Substitutions in a nanobody directed at a LeuA allosteric domain protein

The binder covers a helix near the C-terminus of its target, together with the tail that follows it and neighbouring loops, one close to the N-terminus. The target is an Actinomycetota protein containing the allosteric (dimerisation) domain of 2-isopropylmalate synthase LeuA, and the binder is a 116-residue nanobody (VHH).

Target sequence: MSATPYFTVCGYKVTSERMHEADTQVQAIVEVRIGHNCVRRQATGVGPVHALDNALRACLANDFPELADVRLSDYRVSVVDAGDGTGAEVRVLIESTDGRARWDAGCVSANVLDASFEALCSTAVLGIMRARASVTSVPA

Starting nanobody sequence: QLQLVESGGGLVQAGGSLRLSCTASGSTFGMGWFRQGPGKEREFVAYIFVGTGSTFYADSVKGRFTISRDNAKNTLYLQMNSLKSEDTAVYYCAAEKSPLATRLVWGKGTRVTVSS

Here is the predicted structure of the unmutated complex.
């Protein structure tokens, strides 16, 4: 399990299901540990990464309200080396903003959902830290 | 509570190097450097998280600046190489006491001037 500075990822599950004549249904479950507390949240989305982002944010919202102002402004996936076809490593790059600054976070993996989730986690870490740095001293 | 004391600022020629230090009076969860240039807002430079050792850099300093920490001395460093006039600023040490703190603790800053 990946440990980030603010939280430890216990795991995730993403289901993207299109059966019979139904529209595609997408949901994600994310579990993290914040200090001594385990937090598990479920969310839906229009796609796997959207659902993961929603579930991760739902896990973090109470302890890290700074993330409310952070939004994704770009998402890119590119193949690193096409030699392995659909088994090739991909690079995921997420650009985010809080309305004042922009930043990137990325990850390389043969599993695009792993890469996307790690990039989302890094985006959250940077968003939390940058928001805390943006709070100036309160005037006396 | 937690106090941060920076040192190492000064005047340096473009292309030169300088090493900043910041000593913390107690334990920290994360520590970093921010800077404020003349007439500009304070901006992120680099950050290190103590437990994981993860580091983060602003794009403008990647490859030129290196953040590191001496855990035994509770001291944060910023090695600044290939300095440019744009790096002229007051450099502030900042720290998080815990992962659930809502604000950073700030040092008083150390001035770096890069002359052309």
């Amino acid at each position: 399990m990946s440990a980030t500075p603010y939280f430890t990822v216990c795991g995730y599950k993403v289901t993207s299901e299109r059966m019979h004549e139904a529209d595609t249904q997408v949901q994600a479950i994310v579990e993290v540990r914040i200090g001594h507390n385990c937090v598990r949240r479920q969310a839906t989305g229009v796609g796997p990464v959207h659902a993961l982002d929603n579930a991760l944010r739902a896990c973090l919202a109470n302890d890290f309200p700074e993330l409310a102002d952070v939004r994704l402004s770009d998402y890119r996936v590119s193949v690193v080396d096409a030699g392995d076809g659909t088994g090739a490593e991909v690079r995921v790059l997420i650009e985010s903003t809080d309305g004042r600054a922009r930043w990137d976070a990325g990850c390389v993996s043969a599993n695009v959902l792993d890469a996307s989730f790690e990039a989302l986690c890094s985006t959250a870490v940077l968003g939390i830290m940058r928001a805390r740095a943006s709070v100036t001293s309160v005037p006396a | 509570q937690l106090q941060l004391v920076e040192s190492g600022g000064g005047l340096v020629q473009a292309g030169g190097s300088l090493r900043l230090s910041c000593t913390a009076s107690g334990s920290t969860f994360g520590m970093g450097w921010f800077r404020q240039g003349p007439g500009k807002e304070r901006e992120f430079v680099a950050y290190i998280f103590v437990g994981t050792g993860s580091t983060f850099y602003a794009d403008s300093v990647k490859g030129r600046f290196t953040i590191s920490r001496d855990n035994a001395k509770n001291t944060l460093y910023l090695q600044m190489n290939s300095l440019k006039s744009e790096d002229t600023a007051v450099y502030y040490c900042a720290a998080e006491k815990s992962p659930l703190a809502t604000r950073l603790v700030w040092g008083k800053g150390t001035r770096v001037t890069v002359s052309s």

Every structure and binding effect described here is predicted by computation, not measured. Numbering is sequential along each chain and follows no antibody scheme. All substitutions are in the binder, and each design is made from and compared with the current lead, initially the starting nanobody.

The first design has valine in place of Tyr47, which rests against target Met129, and phenylalanine in place of Arg103, which grazes the target's tail at Val135, Ser137 and Val138. The predicted hold on the target is looser. No reliable binding arrangement emerges. Valine may be too short to cover Met129, but the two substitutions cannot be judged separately.

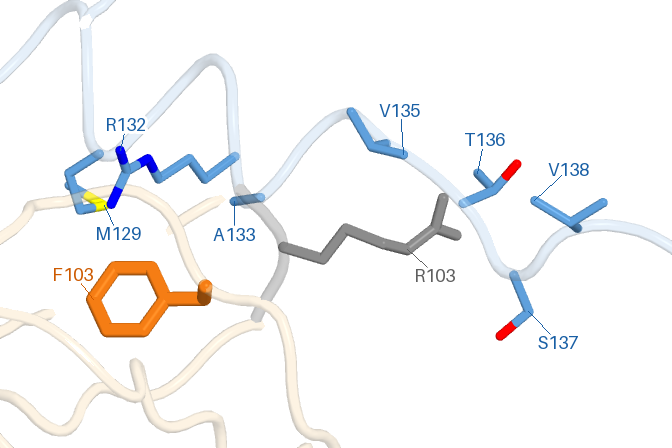
Phenylalanine in place of Arg103, overlaid on the earlier pose near target Val135, Ser137 and Val138, with the old side chain gray, the new one orange and target residues blue. Dashes in these pictures mark polar contacts in a single prediction; the text follows the consensus of the predictions, so the two can differ.

Isoleucine in place of Leu100 alters a side chain that lies against target Phe64. The substitution is predicted to be affinity-reducing, and the binder's placement becomes uncertain. Since both residues are hydrophobic and equal in size, shape probably matters here.

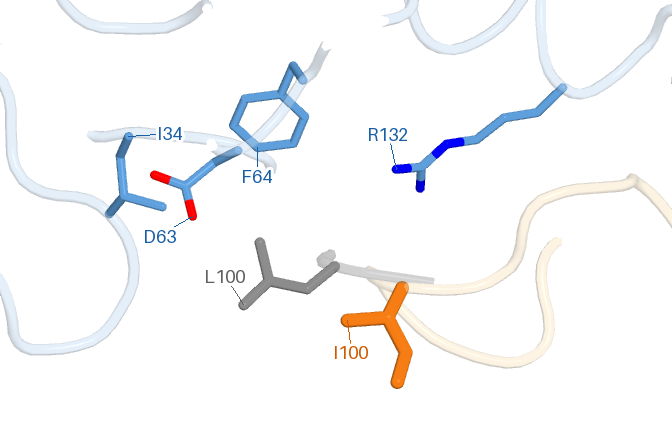
Isoleucine in place of Leu100, with target Ile34, Asp63, Phe64 and Arg132.

The next design puts tryptophan in place of Tyr47, valine in place of Pro99 and glutamine in place of Arg103. The old residues respectively contact target Met129, make a backbone hydrogen bond to target Arg132 and brush the tail. This variant is a weaker predicted binder than the current lead. Its complex is too poorly defined to show why.

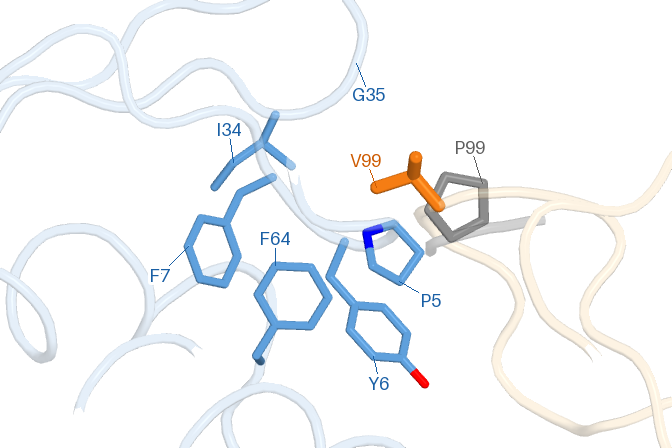
Valine in place of Pro99, with target Tyr6, Ile34 and Phe64.

Glycine in place of Ser98 removes the side chain of a residue that only skims target Arg132. The modelled hold is neither tighter nor looser. Glycine keeps the same marginal contact, suggesting that the serine hydroxyl contributes little. The substitution is not carried forward.

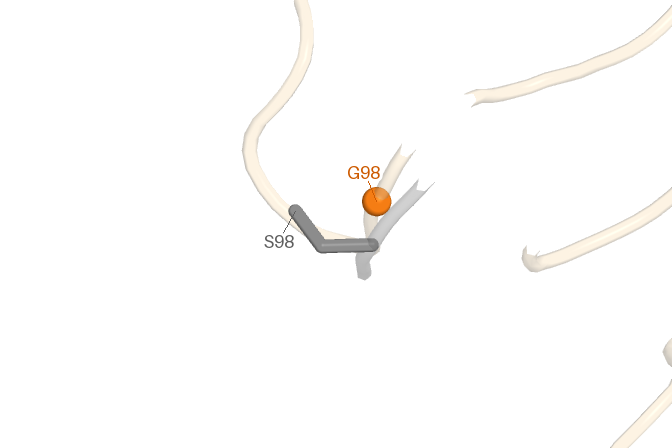
Glycine in place of Ser98, with no target residue near enough to be drawn.

Leucine in place of Glu96 comes with alanine in place of Leu100 and glycine in place of Leu104. Glu96 lies against target Tyr6, hydrogen-bonds to it and forms a salt bridge with target Arg132. Leu100 meets target Phe64, and Leu104 meets target Arg132 and Ala133. The combination is computed to be affinity-reducing. No dependable pose is found, plausibly because polar anchoring and hydrophobic packing are removed together.

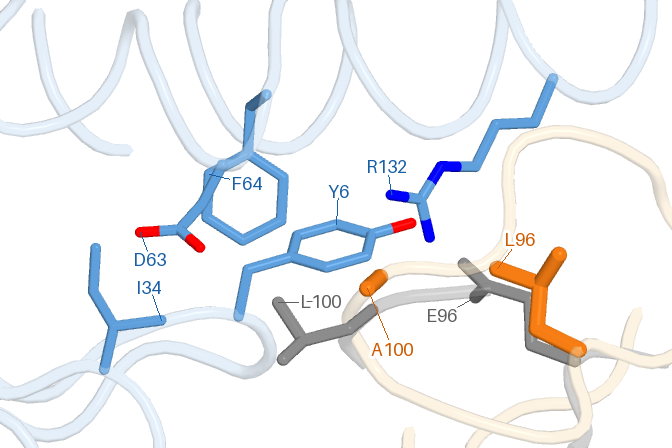
Leucine in place of Glu96 and alanine in place of Leu100, overlaid on the earlier pose near target Tyr6, Phe64 and Arg132.

Another design has asparagine in place of both Thr102 and Arg103, which lightly touch target Arg132 and the tail respectively, and tyrosine in place of Leu104, which sits on target Arg132 and Ala133. It is expected to bind more weakly than the current lead. Its position on the target is unresolved, so crowding by the tyrosine ring is only a possibility.

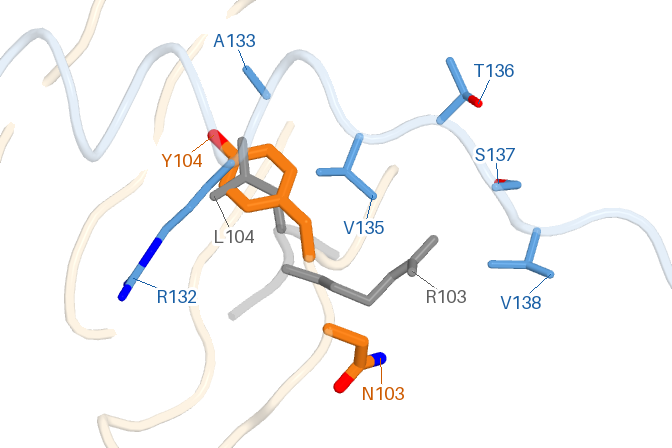
Tyrosine in place of Leu104 and asparagine in place of Arg103, overlaid on the earlier pose near target Arg132, Ala133 and Val135.

Methionine in place of Leu104 changes that same contact with target Arg132 and Ala133. The predicted hold is much tighter. Methionine keeps both partners and also reaches target Met129, probably because its longer, unbranched chain can follow the helix surface. This design becomes the current lead.

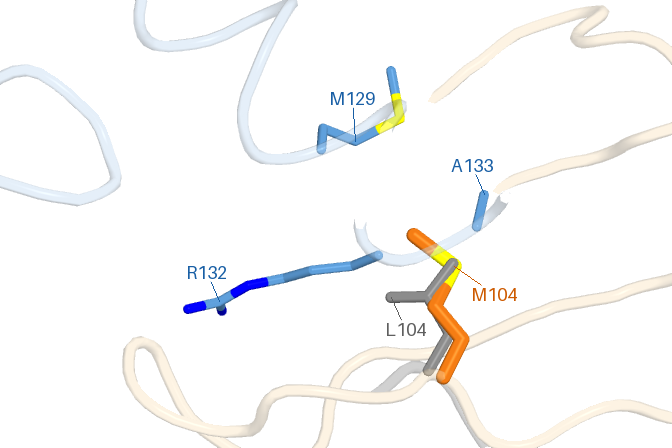
Methionine in place of Leu104, with target Met129, Arg132 and Ala133.

Serine in place of Leu100, which in this lead only grazes target Arg132, is paired with tyrosine in place of Met104, which spans target Met129, Arg132 and Ala133. The pair is predicted to be strongly affinity-reducing. The binder cannot be placed reliably. A rigid ring may fit poorly where methionine bends, though the polar serine could also contribute.

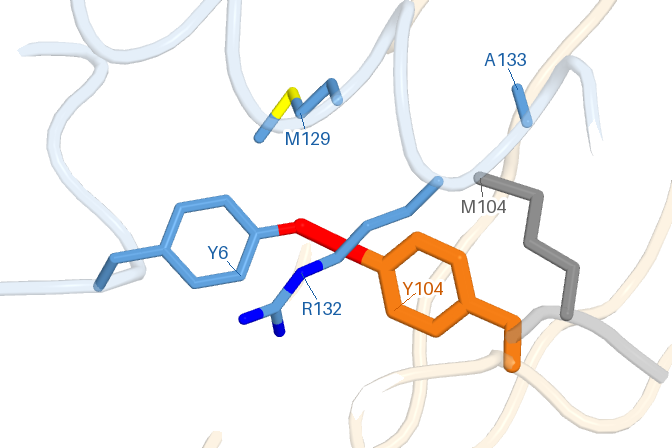
Tyrosine in place of Met104, with target Tyr6, Met129, Arg132 and Ala133.

The following design has threonine in place of Ser54, arginine in place of Lys97 and tyrosine in place of Arg103. Of the old residues, only Arg103 has a steady partner, target Val135. The variant is a stronger predicted binder than the current lead. Tyr103 stays against Val135, Thr54 just reaches target Pro5, and Arg97 makes no lasting contact. An aromatic ring may suit the valine-bearing tail, but the contacts do not clearly explain the gain. All three substitutions are carried forward.

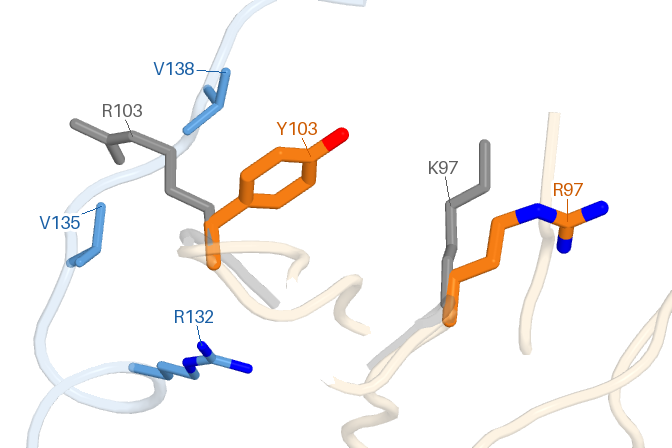
Tyrosine in place of Arg103 and arginine in place of Lys97, with target Arg132, Val135 and Val138.

Isoleucine in place of Phe49 is combined with tyrosine in place of Phe56 and alanine in place of Glu96. On the target, Phe49 covers Pro5, Tyr6, Val125 and Met129, Phe56 covers Val125 and Leu126, and Glu96 links Tyr6 and Arg132. The computed hold is much looser. No well-defined complex results, perhaps because a central ring and the salt bridge disappear at once.

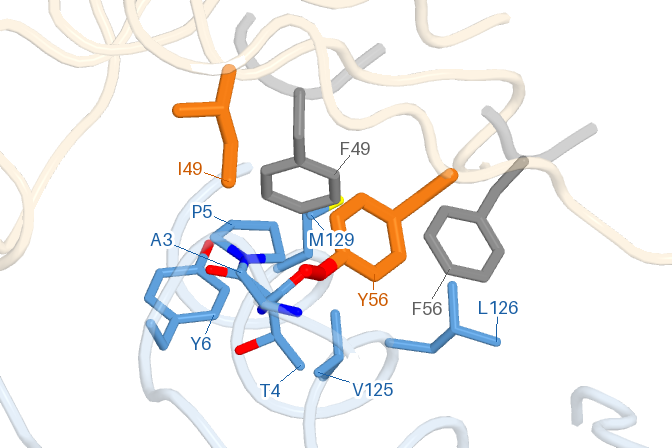
Isoleucine in place of Phe49 and tyrosine in place of Phe56, with target Pro5, Tyr6, Val125, Leu126 and Met129.

Tryptophan in place of both Phe56 and Tyr103 accompanies valine in place of Leu100. Phe56 contacts target Val125 and Leu126, Tyr103 contacts target Val135, and Leu100 now lies against target Phe64. The set is modelled as strongly affinity-reducing. The tryptophans keep the old contacts, with Trp56 adding target Ser122 and Trp103 adding target Val138, but Val100 loses Phe64 and merely skims target Arg132. That loss may outweigh the additions, consistent with the result for isoleucine, which is also beta-branched.

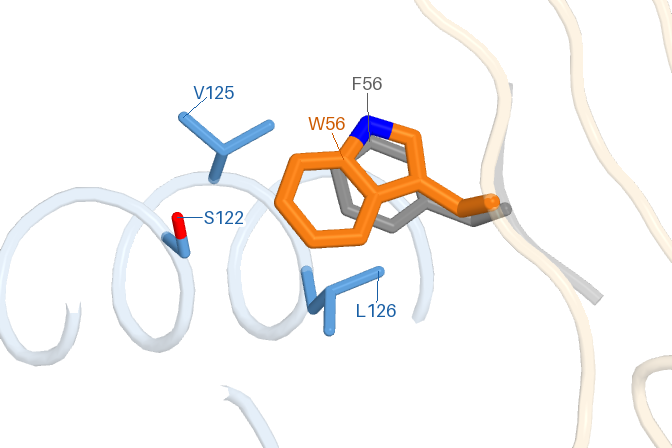
Tryptophan in place of Phe56, with target Ser122, Val125 and Leu126.

Tryptophan in place of Tyr103, the partner of target Val135, is next paired with isoleucine in place of Met104, the partner of target Met129, Arg132 and Ala133. This variant is a far weaker predicted binder than the current lead. Trp103 has no steady contact, and Ile104 keeps Arg132 and Ala133 but falls short of Met129. Either loss could be responsible, and a new contact between binder Phe34 and Met129 apparently does not compensate.

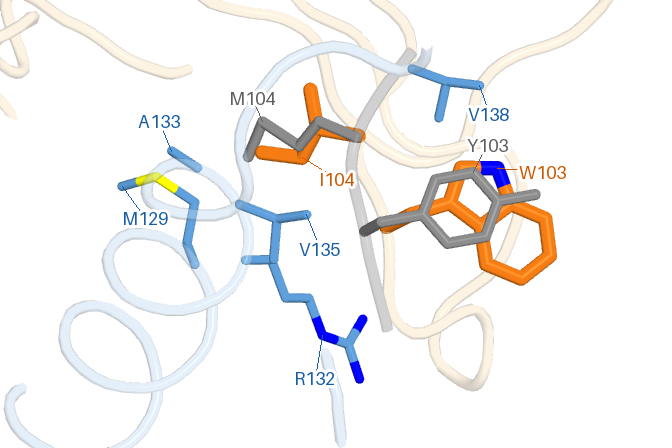
Isoleucine in place of Met104 and tryptophan in place of Tyr103, with target Met129, Arg132, Ala133 and Val135.

Histidine in place of Tyr47 changes a ring that rests on target Met129. The expected hold is much looser. Histidine still meets Met129, and binder Ser98 gains a backbone hydrogen bond to target Arg132, so the contacts alone do not explain the result. A smaller, more polar ring may bury the methionine less well.

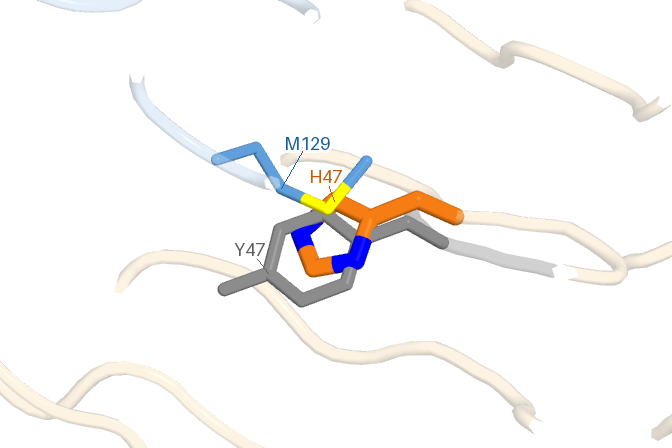
Histidine in place of Tyr47, with target Met129.

Valine in place of Phe29 comes with tyrosine in place of both Phe49 and Phe56. Phe29 and Phe49 share target Pro5 and Tyr6, Phe49 also meets target Val125 and Met129, and Phe56 meets target Val125 and Leu126. The combination is predicted to be affinity-reducing. Val29 retains only Pro5, while Tyr49 gives up Tyr6 and Met129 and picks up target Thr4. Tyr56 keeps the same partners, so reduced coverage of Tyr6 and Met129 is a likely cause.

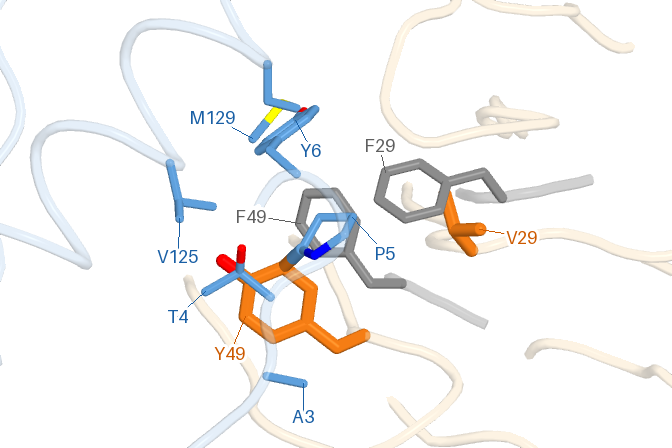
Tyrosine in place of Phe49 and valine in place of Phe29, with target Thr4, Pro5, Tyr6, Val125 and Met129.

Leucine in place of Pro99 is paired with phenylalanine in place of Leu100. Pro99 lies against target Tyr6 and makes a backbone hydrogen bond to target Arg132, while Leu100 contacts target Phe64. The variant is a stronger predicted binder than the current lead. Leu99 preserves proline's interactions and takes over Phe64, and Phe100 settles against target Ile34 and Asp63. Elsewhere, binder Glu96 adds packing against Arg132, binder Met104 forms a backbone-to-backbone hydrogen bond with it, and binder Tyr103 reaches target Pro139. The larger side chains may seat the whole loop better, although neither is tested alone. Both are kept.

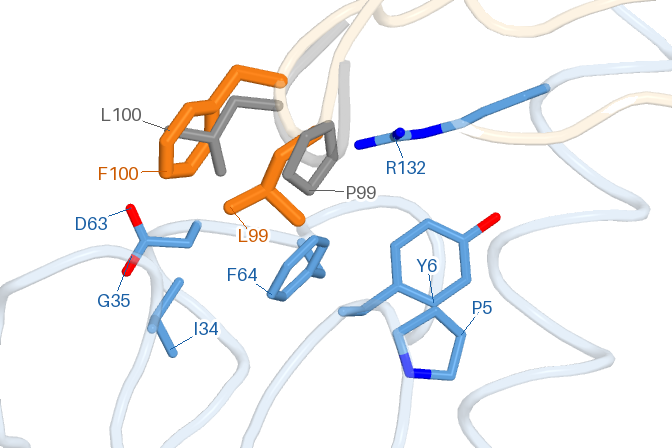
Leucine in place of Pro99 and phenylalanine in place of Leu100, with target Tyr6, Ile34, Asp63, Phe64 and Arg132.

This last design is the best of the series, with predicted binding far stronger than that of the starting nanobody. It carries Thr54, Arg97, Leu99, Phe100, Tyr103 and Met104, and its interface is modelled with confidence.

Final nanobody sequence: QLQLVESGGGLVQAGGSLRLSCTASGSTFGMGWFRQGPGKEREFVAYIFVGTGTTFYADSVKGRFTISRDNAKNTLYLQMNSLKSEDTAVYYCAAERSLFATYMVWGKGTRVTVSS

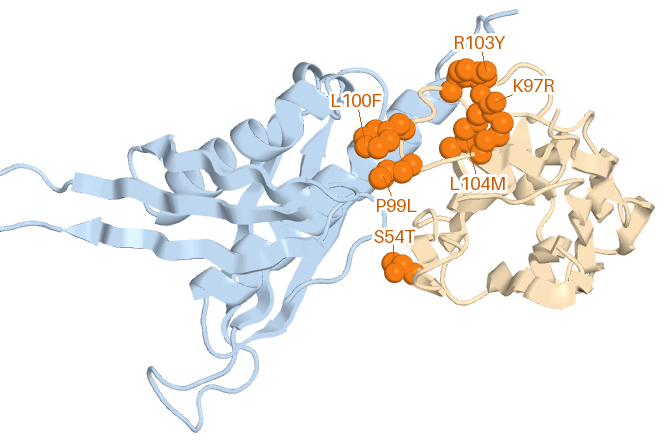
The final complex, with the target pale blue, the binder pale orange and the side chains that differ from the start as orange spheres.

Against this target, the predictions favor hydrophobic coverage of the helix from Val125 to Ala133 and of the adjacent Pro5 and Tyr6. The binder supplies it through aromatic rings at Phe29, Tyr47, Phe49 and Phe56, supported by Phe34, Phe44 and Trp106, which are never varied. A flexible methionine at position 104, reaching target Met129, gives the clearest individual gain. Target Arg132 is the polar anchor, held by a salt bridge from binder Glu96 and by backbone hydrogen bonds from positions 99, 101 and 104. Leucine and phenylalanine are favored together at 99 and 100, and tyrosine at 103 is favored as part of a group.

The predictions disfavor histidine at binder position 47 and isoleucine at 100, each tested alone. With less certainty, because the substitutions come in combinations, they also argue against small residues at 100, glycine, isoleucine or tyrosine at 104, loss of the carboxylate at 96, and replacement of the phenylalanines at 29, 49 and 56.